An arginine in a surface loop of the bacterial enzyme dTDP-6-deoxy-3,4-keto-hexulose isomerase is the landmark of this binding site, offering both a charged tip and a long nonpolar stem. Around it the target presents valine and leucine side chains among acidic, basic and amide groups, mostly on loops.

Target sequence: MVKIHPLADVQSENIGDGTQIWQYCVVLENAVIGKNCNINCQVLIENDVVIGDEVTIKPGVQVWDGVTLEDDVFVGPNVTFTNDLFPKSKNLSFELKRTLIKKGASIGANATILAGITVGENALIGAGSVLTKDVPANEIWVGNPAKFFKKLEND

The binder is a 65-residue miniprotein that meets the site with two helices.

Starting sequence: DKPVFTKEEVDELIQLTLSAYHKYLMIAANSKDGKEKEEAKRRAKIAKALLDYFTDYKQKFYPNQ

Backbone model:
């Protein structure tokens, strides 16, 4: 059973069982959201977006076209995704660069993810970081521009 | 230990396979034709396997440093 807050505008029917969508969210018609997700208030999810199972998205996040969030991903509050490396109003040459957040990755509050970046499995992105390059699996990256901080331990 | 693909080629392959993966997941979710849904699921698995191969390849040969 999908729980949709009455004040959310959820246009997609492609939402897995157990997912909860809170007030003032906007979910566009073609978006795909998996099972048991927690989509906090004031989240925008556009059409060309795929979200896996067990994903948590904290308040104030806009998930633009071309973003894929795999299973078990955590997206902190006010994380900023981008989908255009060279934004310009009425950009006729705009080319969507797809961003992939792989299984189990965690993105800290207020981090910025530039277009076309892959964040590897279980990676952890420090709060306020600006990612300008791909992040390998099982690593912690912090800063602006974000840099390797340490490798996650296996346990 | 010498990569077969350049960084630019791998970046493009990641984008192509990610686009395919996304496309088939969308079809699998939205289609009302059971045969189309099952075929899309099958193709999504293939696309995901290729995507993972190239993301691992990039990490091995072109680490962010």
């Amino acid at each position: 059973m999908v729980k949709i807050h009455p004040l959310a505008d959820v246009q997609s029917e492609n939402i897995g069982d157990g997912t909860q969508i809170w007030q003032y969210c906007v979910v566009l018609e073609n978006a795909v959201i998996g099972k048991n997700c927690n989509i906090n208030c004031q989240v925008l999810i556009e059409n060309d977006v795929v979200i896996g199972d067990e994903v948590t998205i904290k308040p104030g996040v806009q998930v633009w076209d071309g973003v894929t969030l795999e299973d078990d991903v955590f997206v902190g509050p006010n994380v900023t995704f981008t989908n255009d490396l060279f934004p310009k109003s009425k950009n006729l040459s705009f080319e969507l660069k797809r961003t992939l957040i792989k299984k189990g990755a965690s993105i800290g509050a207020n981090a910025t993810i530039l277009a076309g970046i892959t964040v590897g499995e279980n990676a952890l992105i420090g709060a306020g970081s600006v990612l300008t390059k791909d992040v390998p699996a099982n690593e912690i990256w912090v800063g602006n521009p974000a840099k390797f901080f340490k490798k996650l331990e296996n346990d | 230990d010498k990569p077969v693909f350049t960084k630019e080629e791998v970046d493009e392959l990641i984008q192509l396979t990610l686009s395919a993966y996304h496309k088939y997941l969308m079809i699998a979710a939205n289609s009302k034709d059971g045969k189309e849904k099952e075929e899309a699921k099958r193709r999504a698995k293939i696309a995901k396997a290729l995507l993972d191969y190239f993301t691992d390849y990039k990490q091995k040969f072109y680490p962010n440093q």

All structures here are computed, and each outcome comes from scoring a modelled interface, not from measurement. Each trial makes substitutions in the incumbent, the best binder up to that point, and is compared with it.

## Trial 1: S19D, M26H, T55E

Together, S19D, M26H and T55E are predicted to be harmless, leaving binding about the same. On helix 1, D19 turns a glancing contact with target R98 into a salt bridge, while H26 keeps methionine's contacts and adds hydrogen bonds to the backbone of target N30 and V49. On helix 2, E55 trades a hydrogen bond to target K102 for a salt bridge. The new polar pairings may only repay the cost of shedding water. The starting design remains the incumbent.

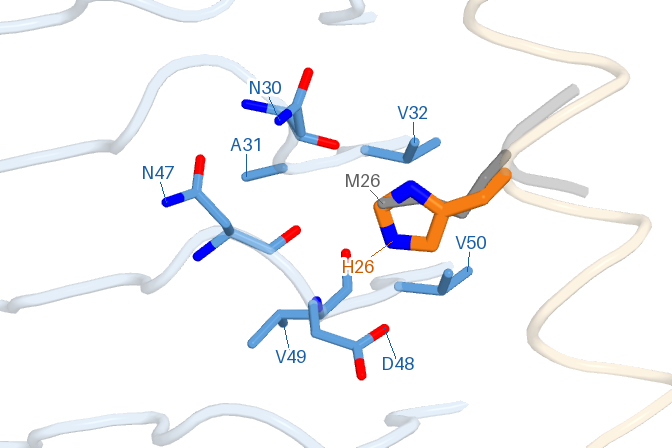
M26H is shown with the old side chain in gray, the new one in orange, and target residues including N30, V32, V49 and V50 in blue. Throughout, dashed lines are the polar contacts of just the one model drawn; the description keeps to bonds found in a majority of the models.

## Trial 2: H22V

The H22V variant is predicted to bind far more tightly and becomes the incumbent. The histidine, on helix 1, hydrogen-bonds to target D48 and R98 and also touches V49 and V50. Valine keeps only the V50 contact, and binder M26 loses touch with target N30. Since contacts are lost, the gain presumably comes from fit: a compact nonpolar group can sit against the target's valine without crowding the loops or burying polar atoms.

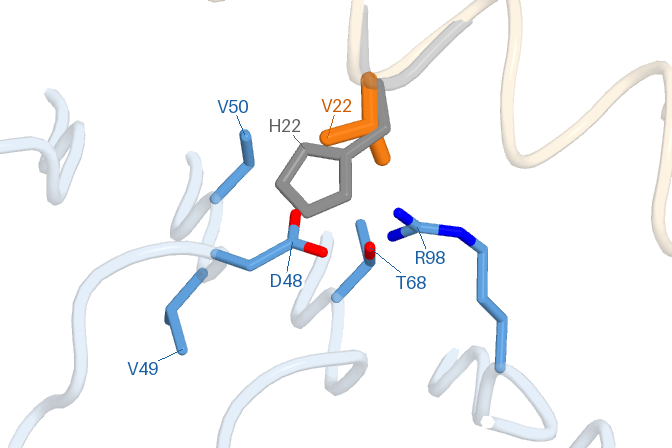
H22V is shown with target D48, V49, V50 and R98.

## Trial 3: L18E

L18E is predicted to impair binding severely. Leucine on helix 1 rests against target R98 and L100, whereas the glutamate variant cannot be placed reliably on the target. An acid near an arginine looks attractive, but this position probably needs nonpolar contact with the arginine's stem and the neighboring leucine.

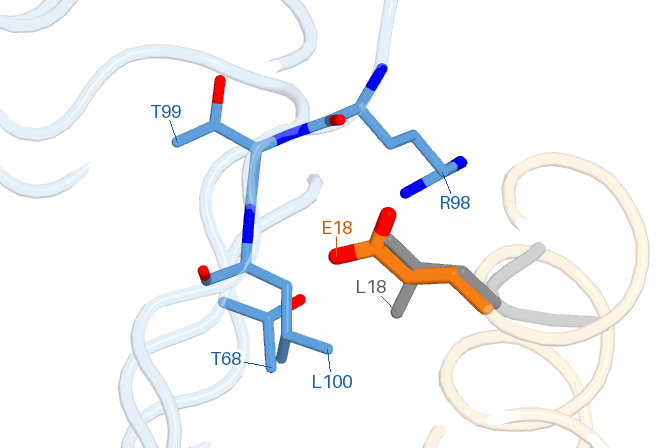
L18E is overlaid on the incumbent's pose beside target R98 and L100.

## Trial 4: Y21V

Y21V is far inferior by the score. The helix 1 tyrosine only grazes target E70, yet with valine no dependable complex emerges. So slight a contact does not explain the loss. The ring may support the binder's own fold, or valine's low helix propensity may matter here.

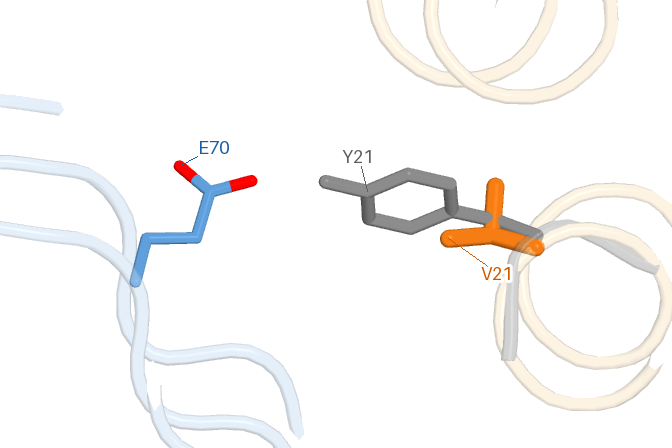
Y21V is overlaid on the incumbent's pose near target E70.

## Trial 5: L16I, M26Q, Q59D

With L16I, M26Q and Q59D, the binder is predicted to bind much more weakly. In the incumbent, L16 has no lasting target contact, M26 lies against target D48, V49 and V50, and Q59 on helix 2 meets target P136. The variant's placement is uncertain, and the loss cannot be assigned to any one substitution.

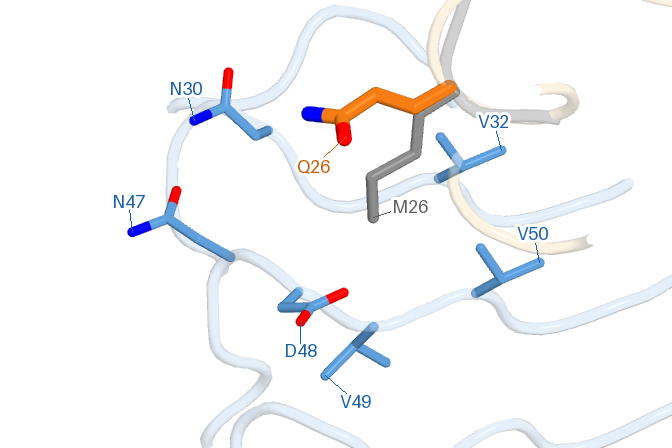
M26Q is superimposed on the incumbent's pose near target N30, D48, V49 and V50.

## Trial 6: D52W

D52W is predicted to be very harmful. The aspartate on helix 2 forms a salt bridge with target K102, although it also sits near the like charge of target E70. Tryptophan leaves the binder without a convincing position. Losing the bridge, adding a bulky ring, or both apparently outweighs any relief from repulsion.

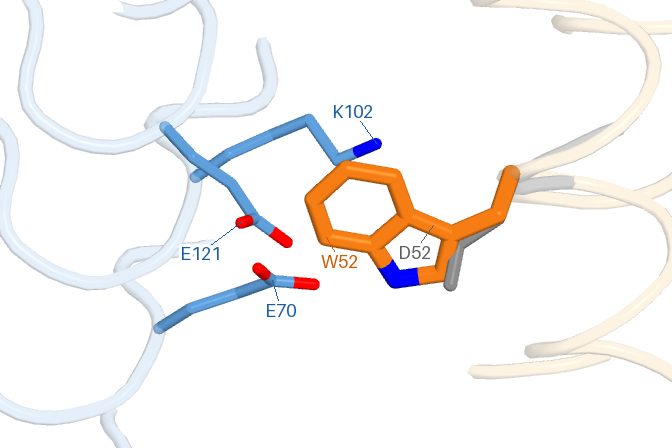
D52W is laid onto the incumbent's pose with target E70, K102 and E121.

## Trial 7: I14Y, Y21K, T55Q

The combination of I14Y, Y21K and T55Q is predicted to impair binding greatly. Binder I14 and Y21 lightly brush target T118 and E70, respectively, and T55 hydrogen-bonds to target K102. The variant yields no trustworthy arrangement. Removal of the tyrosine is a suspect, given trial 4, but either larger side chain at 14 or 55 could contribute.

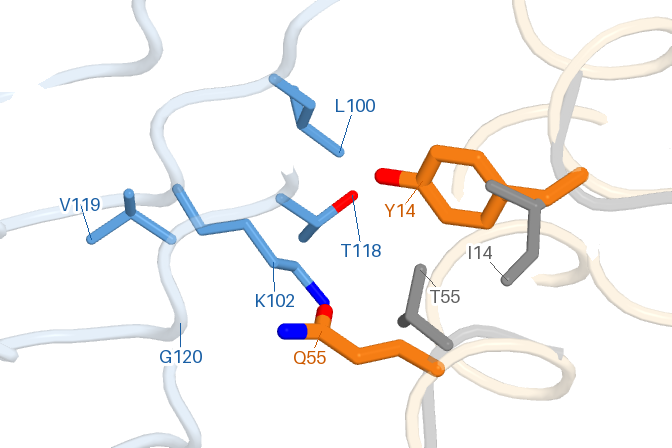
T55Q and I14Y are overlaid on the incumbent's pose near target L100, K102 and T118.

## Trial 8: L18V, Y21E, N64V

The variant carrying L18V, Y21E and N64V is far inferior by the score, and its binding geometry is unresolved. Valine may be too short to reproduce leucine's contacts with target R98 and L100, and glutamate at 21 would bring a like charge toward target E70. N64, in the binder's tail, only skims target K133 to begin with. These effects cannot be separated.

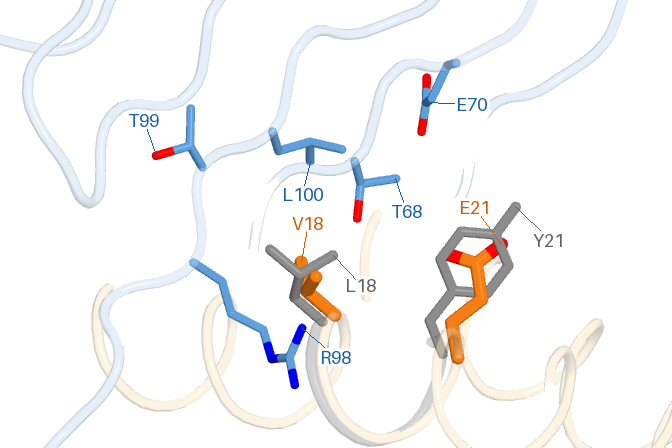
L18V and Y21E are shown with target E70, R98 and L100.

## Trial 9: L25F, A29G, L51F

L25F, A29G and L51F together are predicted to be very harmful, and the modelled binder adopts a different pose. Position 25 moves from the edge of target V50 to F149, position 29 loses target N14 and V32, and position 51 leaves target L100 for L124 and I140. The larger rings may fit the original site poorly, and glycine may loosen helix 1.

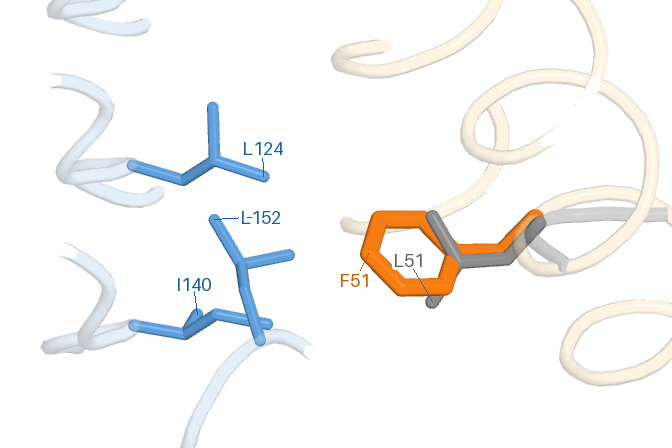
L51F is shown near target L124, I140 and L152, with the old binder laid onto the new pose.

## Trial 10: K48Y

The K48Y variant is predicted to bind far more weakly. Lysine on helix 2 forms a salt bridge with target E70 while lying near the positive K102. Tyrosine cannot supply that charge pairing, and the variant finds no well-defined position. As in trial 6, the bridge seems worth keeping despite a like charge nearby.

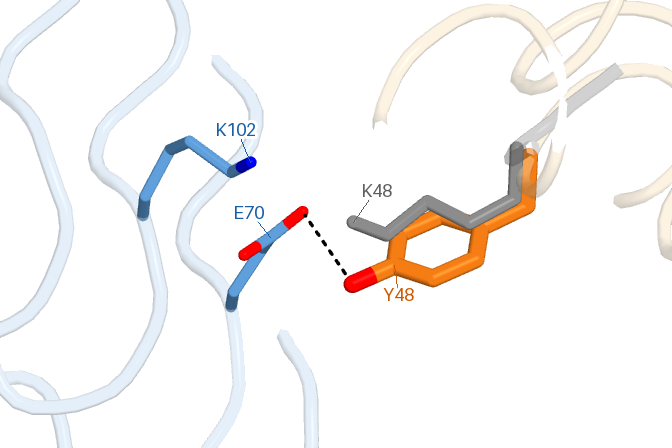
K48Y is shown with target E70 and K102.

## Trial 11: L51F

L51F alone is predicted to impair binding sharply. Leucine on helix 2 nestles against target L100, but with phenylalanine no reliable complex is obtained. Both residues are hydrophobic, so size and shape are the likely problem. This substitution could be enough to account for the loss in trial 9, though that does not clear the other two.

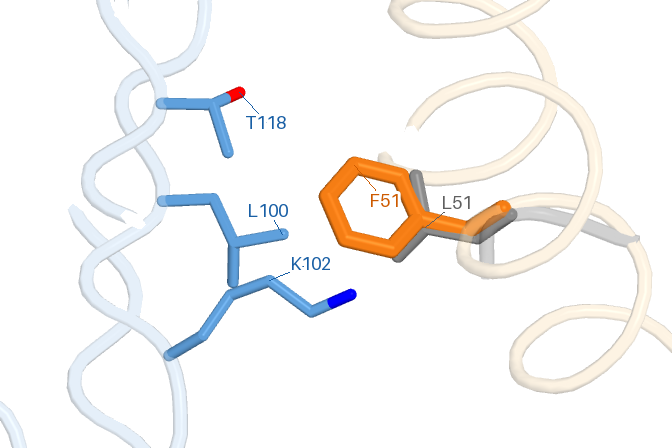
L51F is overlaid on the incumbent's pose beside target L100, K102 and T118.

## Trial 12: M26Q, E36K, N64G

M26Q, E36K and N64G together are predicted to improve binding, and all three enter the incumbent. Q26 replaces methionine's packing with hydrogen bonds to the backbone of target N30 and N47, a natural role for an amide facing exposed loops. Position 36 has no persistent target contact before or after, and G64 lightly brushes target D134, P136 and W141 as well as K133.

Elsewhere, binder L18 gains target T68 and S19 settles against target R98. Binder A29 loses target V32, and K48 is no longer close to target K102. No single substitution can take the credit, particularly as M26Q also appears in the much poorer variant of trial 5.

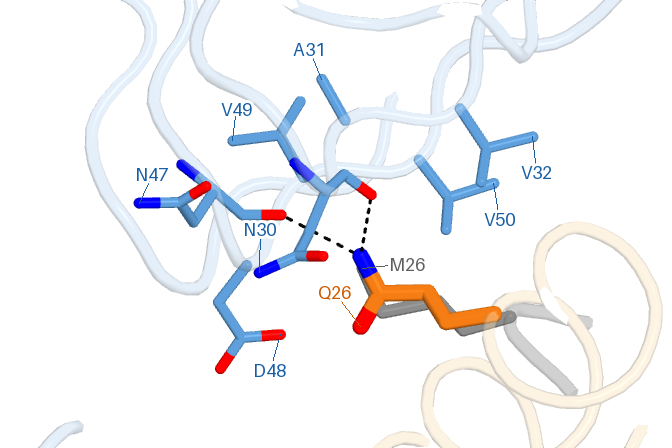
M26Q is shown with target N30, N47, D48, V49 and V50.

## Trial 13: S19A, Q26D, D52A

The set S19A, Q26D and D52A is far inferior by the score and gives no credible placement. Alanine at 19 trims a side chain touching target R98, and alanine at 52 removes the partner of target K102. Aspartate at 26 is shorter than glutamine and cannot donate hydrogen bonds to the backbone of target N30 and N47. Any of these could matter.

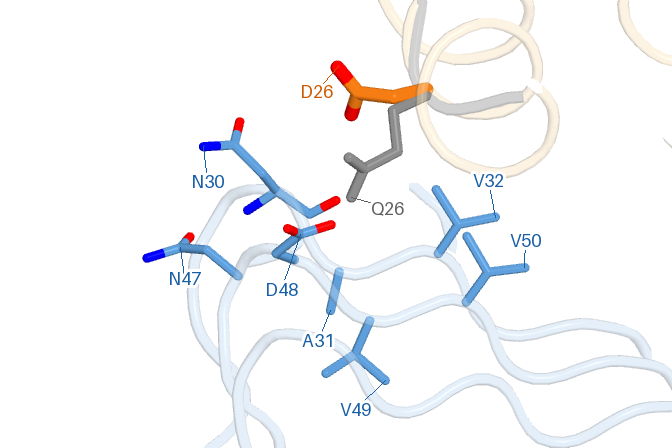
Q26D is superimposed on the incumbent's pose near target N30, N47 and V50.

## Trial 14: V22Y

With V22Y, the binder is predicted to bind much more weakly. Tyrosine reaches beyond target V50 to D48, V49 and R98 and hydrogen-bonds to D48, much as histidine does in the starting design. Binder Q26 gains contact with target V49 and V50, and A29 regains target V32. Earlier in the helix, however, Q15 and S19 lose their packing against target R98, and L18 loses target T68. A ring at 22 may lever that stretch out of position, at a cost the added contacts do not cover.

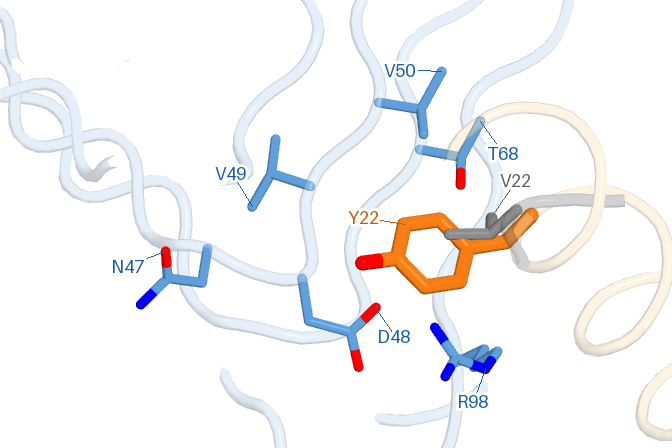
V22Y is shown with target D48, V49, V50, T68 and R98.

## Trial 15: A29L, D52E, K58A

Combining A29L, D52E and K58A is predicted to be highly harmful, leaving the binder's position undetermined. Leucine adds bulk where alanine meets target N14, glutamate lengthens the acid paired with target K102, and alanine at 58 removes the salt bridge to target D134. Their individual shares are unknown.

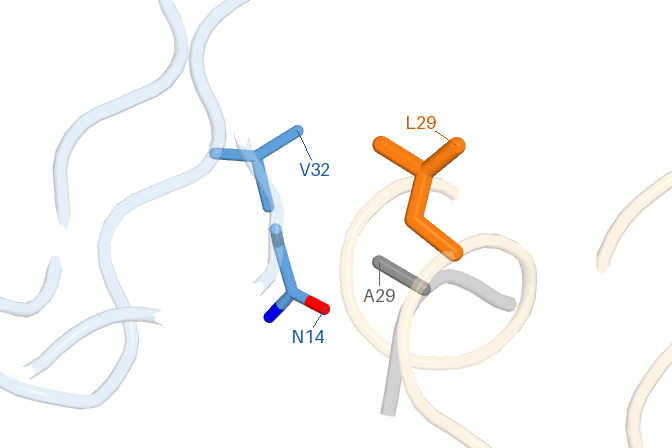
A29L is laid onto the incumbent's pose beside target N14 and V32.

## Trial 16: I14F, V22L, A29Q

I14F, V22L and A29Q are together predicted to impair binding heavily. Each enlarges a helix 1 side chain, facing target T118, V50 and N14 respectively, and no dependable complex results. Crowding at 22 would agree with the histidine and tyrosine results, but leucine is not tested alone.

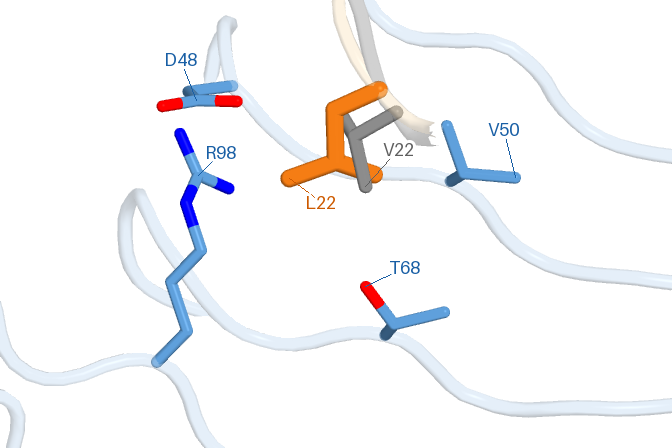
V22L is overlaid on the incumbent's pose with target D48, V50, T68 and R98.

## Trial 17: L18D

The L18D variant is predicted to bind far more weakly. Leucine now contacts target T68, R98 and L100, and with aspartate the binder cannot be positioned with any certainty. As with glutamate, the likely cause is a charge replacing a nonpolar anchor.

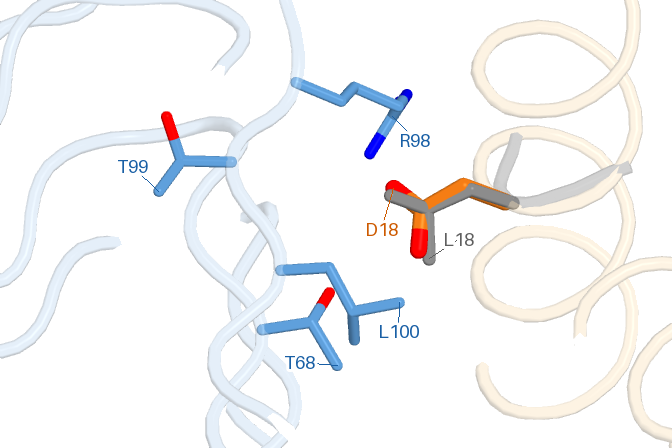
L18D is superimposed on the incumbent's pose near target T68, R98 and L100.

## Trial 18: L25R

L25R is predicted to be helpful and joins the incumbent. Both leucine and arginine lie against target V50 from helix 1, so the contacts do not explain the gain. Arginine's stem may preserve the packing while its charge complements the site's acidic residues from a distance, though no salt bridge appears.

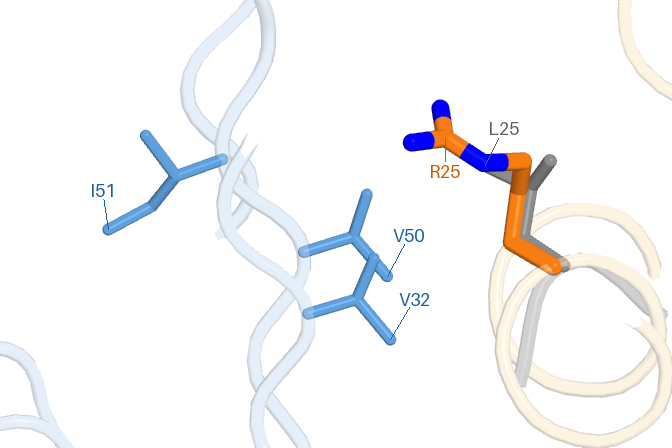
L25R is shown with target V32, V50 and I51.

## What the target favors

The best design of the series carries H22V, L25R, M26Q, E36K and N64G. It has a confidently modelled interface and is predicted to bind far more tightly than the start.

Final sequence: DKPVFTKEEVDELIQLTLSAYVKYRQIAANSKDGKKKEEAKRRAKIAKALLDYFTDYKQKFYPGQ

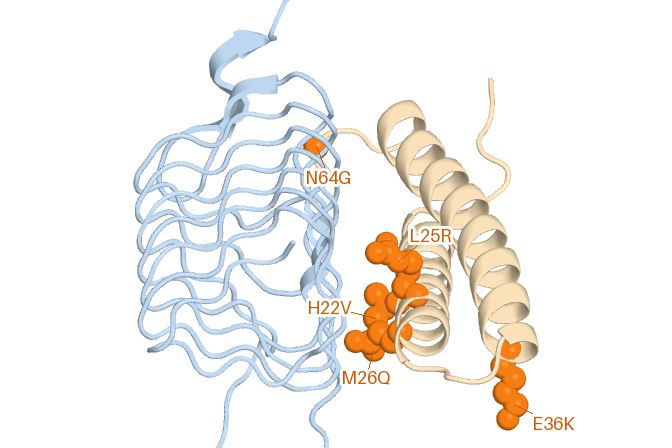
The whole final complex is shown with the target in pale blue, the binder in pale orange, and side chains that differ from the start as orange spheres.

The predictions favor a closely fitted nonpolar center: leucine at binder position 18 against target T68, R98 and L100, leucine at 51 against target L100, and a compact valine at 22 against target V50. They also favor arginine over leucine at 25, and keeping tyrosine at 21 despite its slight contact.

Polar contacts surround that center. The best supported are the salt bridges from binder K48 to target E70 and from binder D52 to target K102. The top design also pairs K58 with target D134, and its Q15, Q26 and Q59 amides hydrogen-bond to the target's backbone, although none of these is tested in isolation.

The predictions disfavor acids at 18, rings at 22, and aromatic replacements at 48, 51 or 52. At position 22 especially, they prefer a small side chain to a larger one that makes more contacts.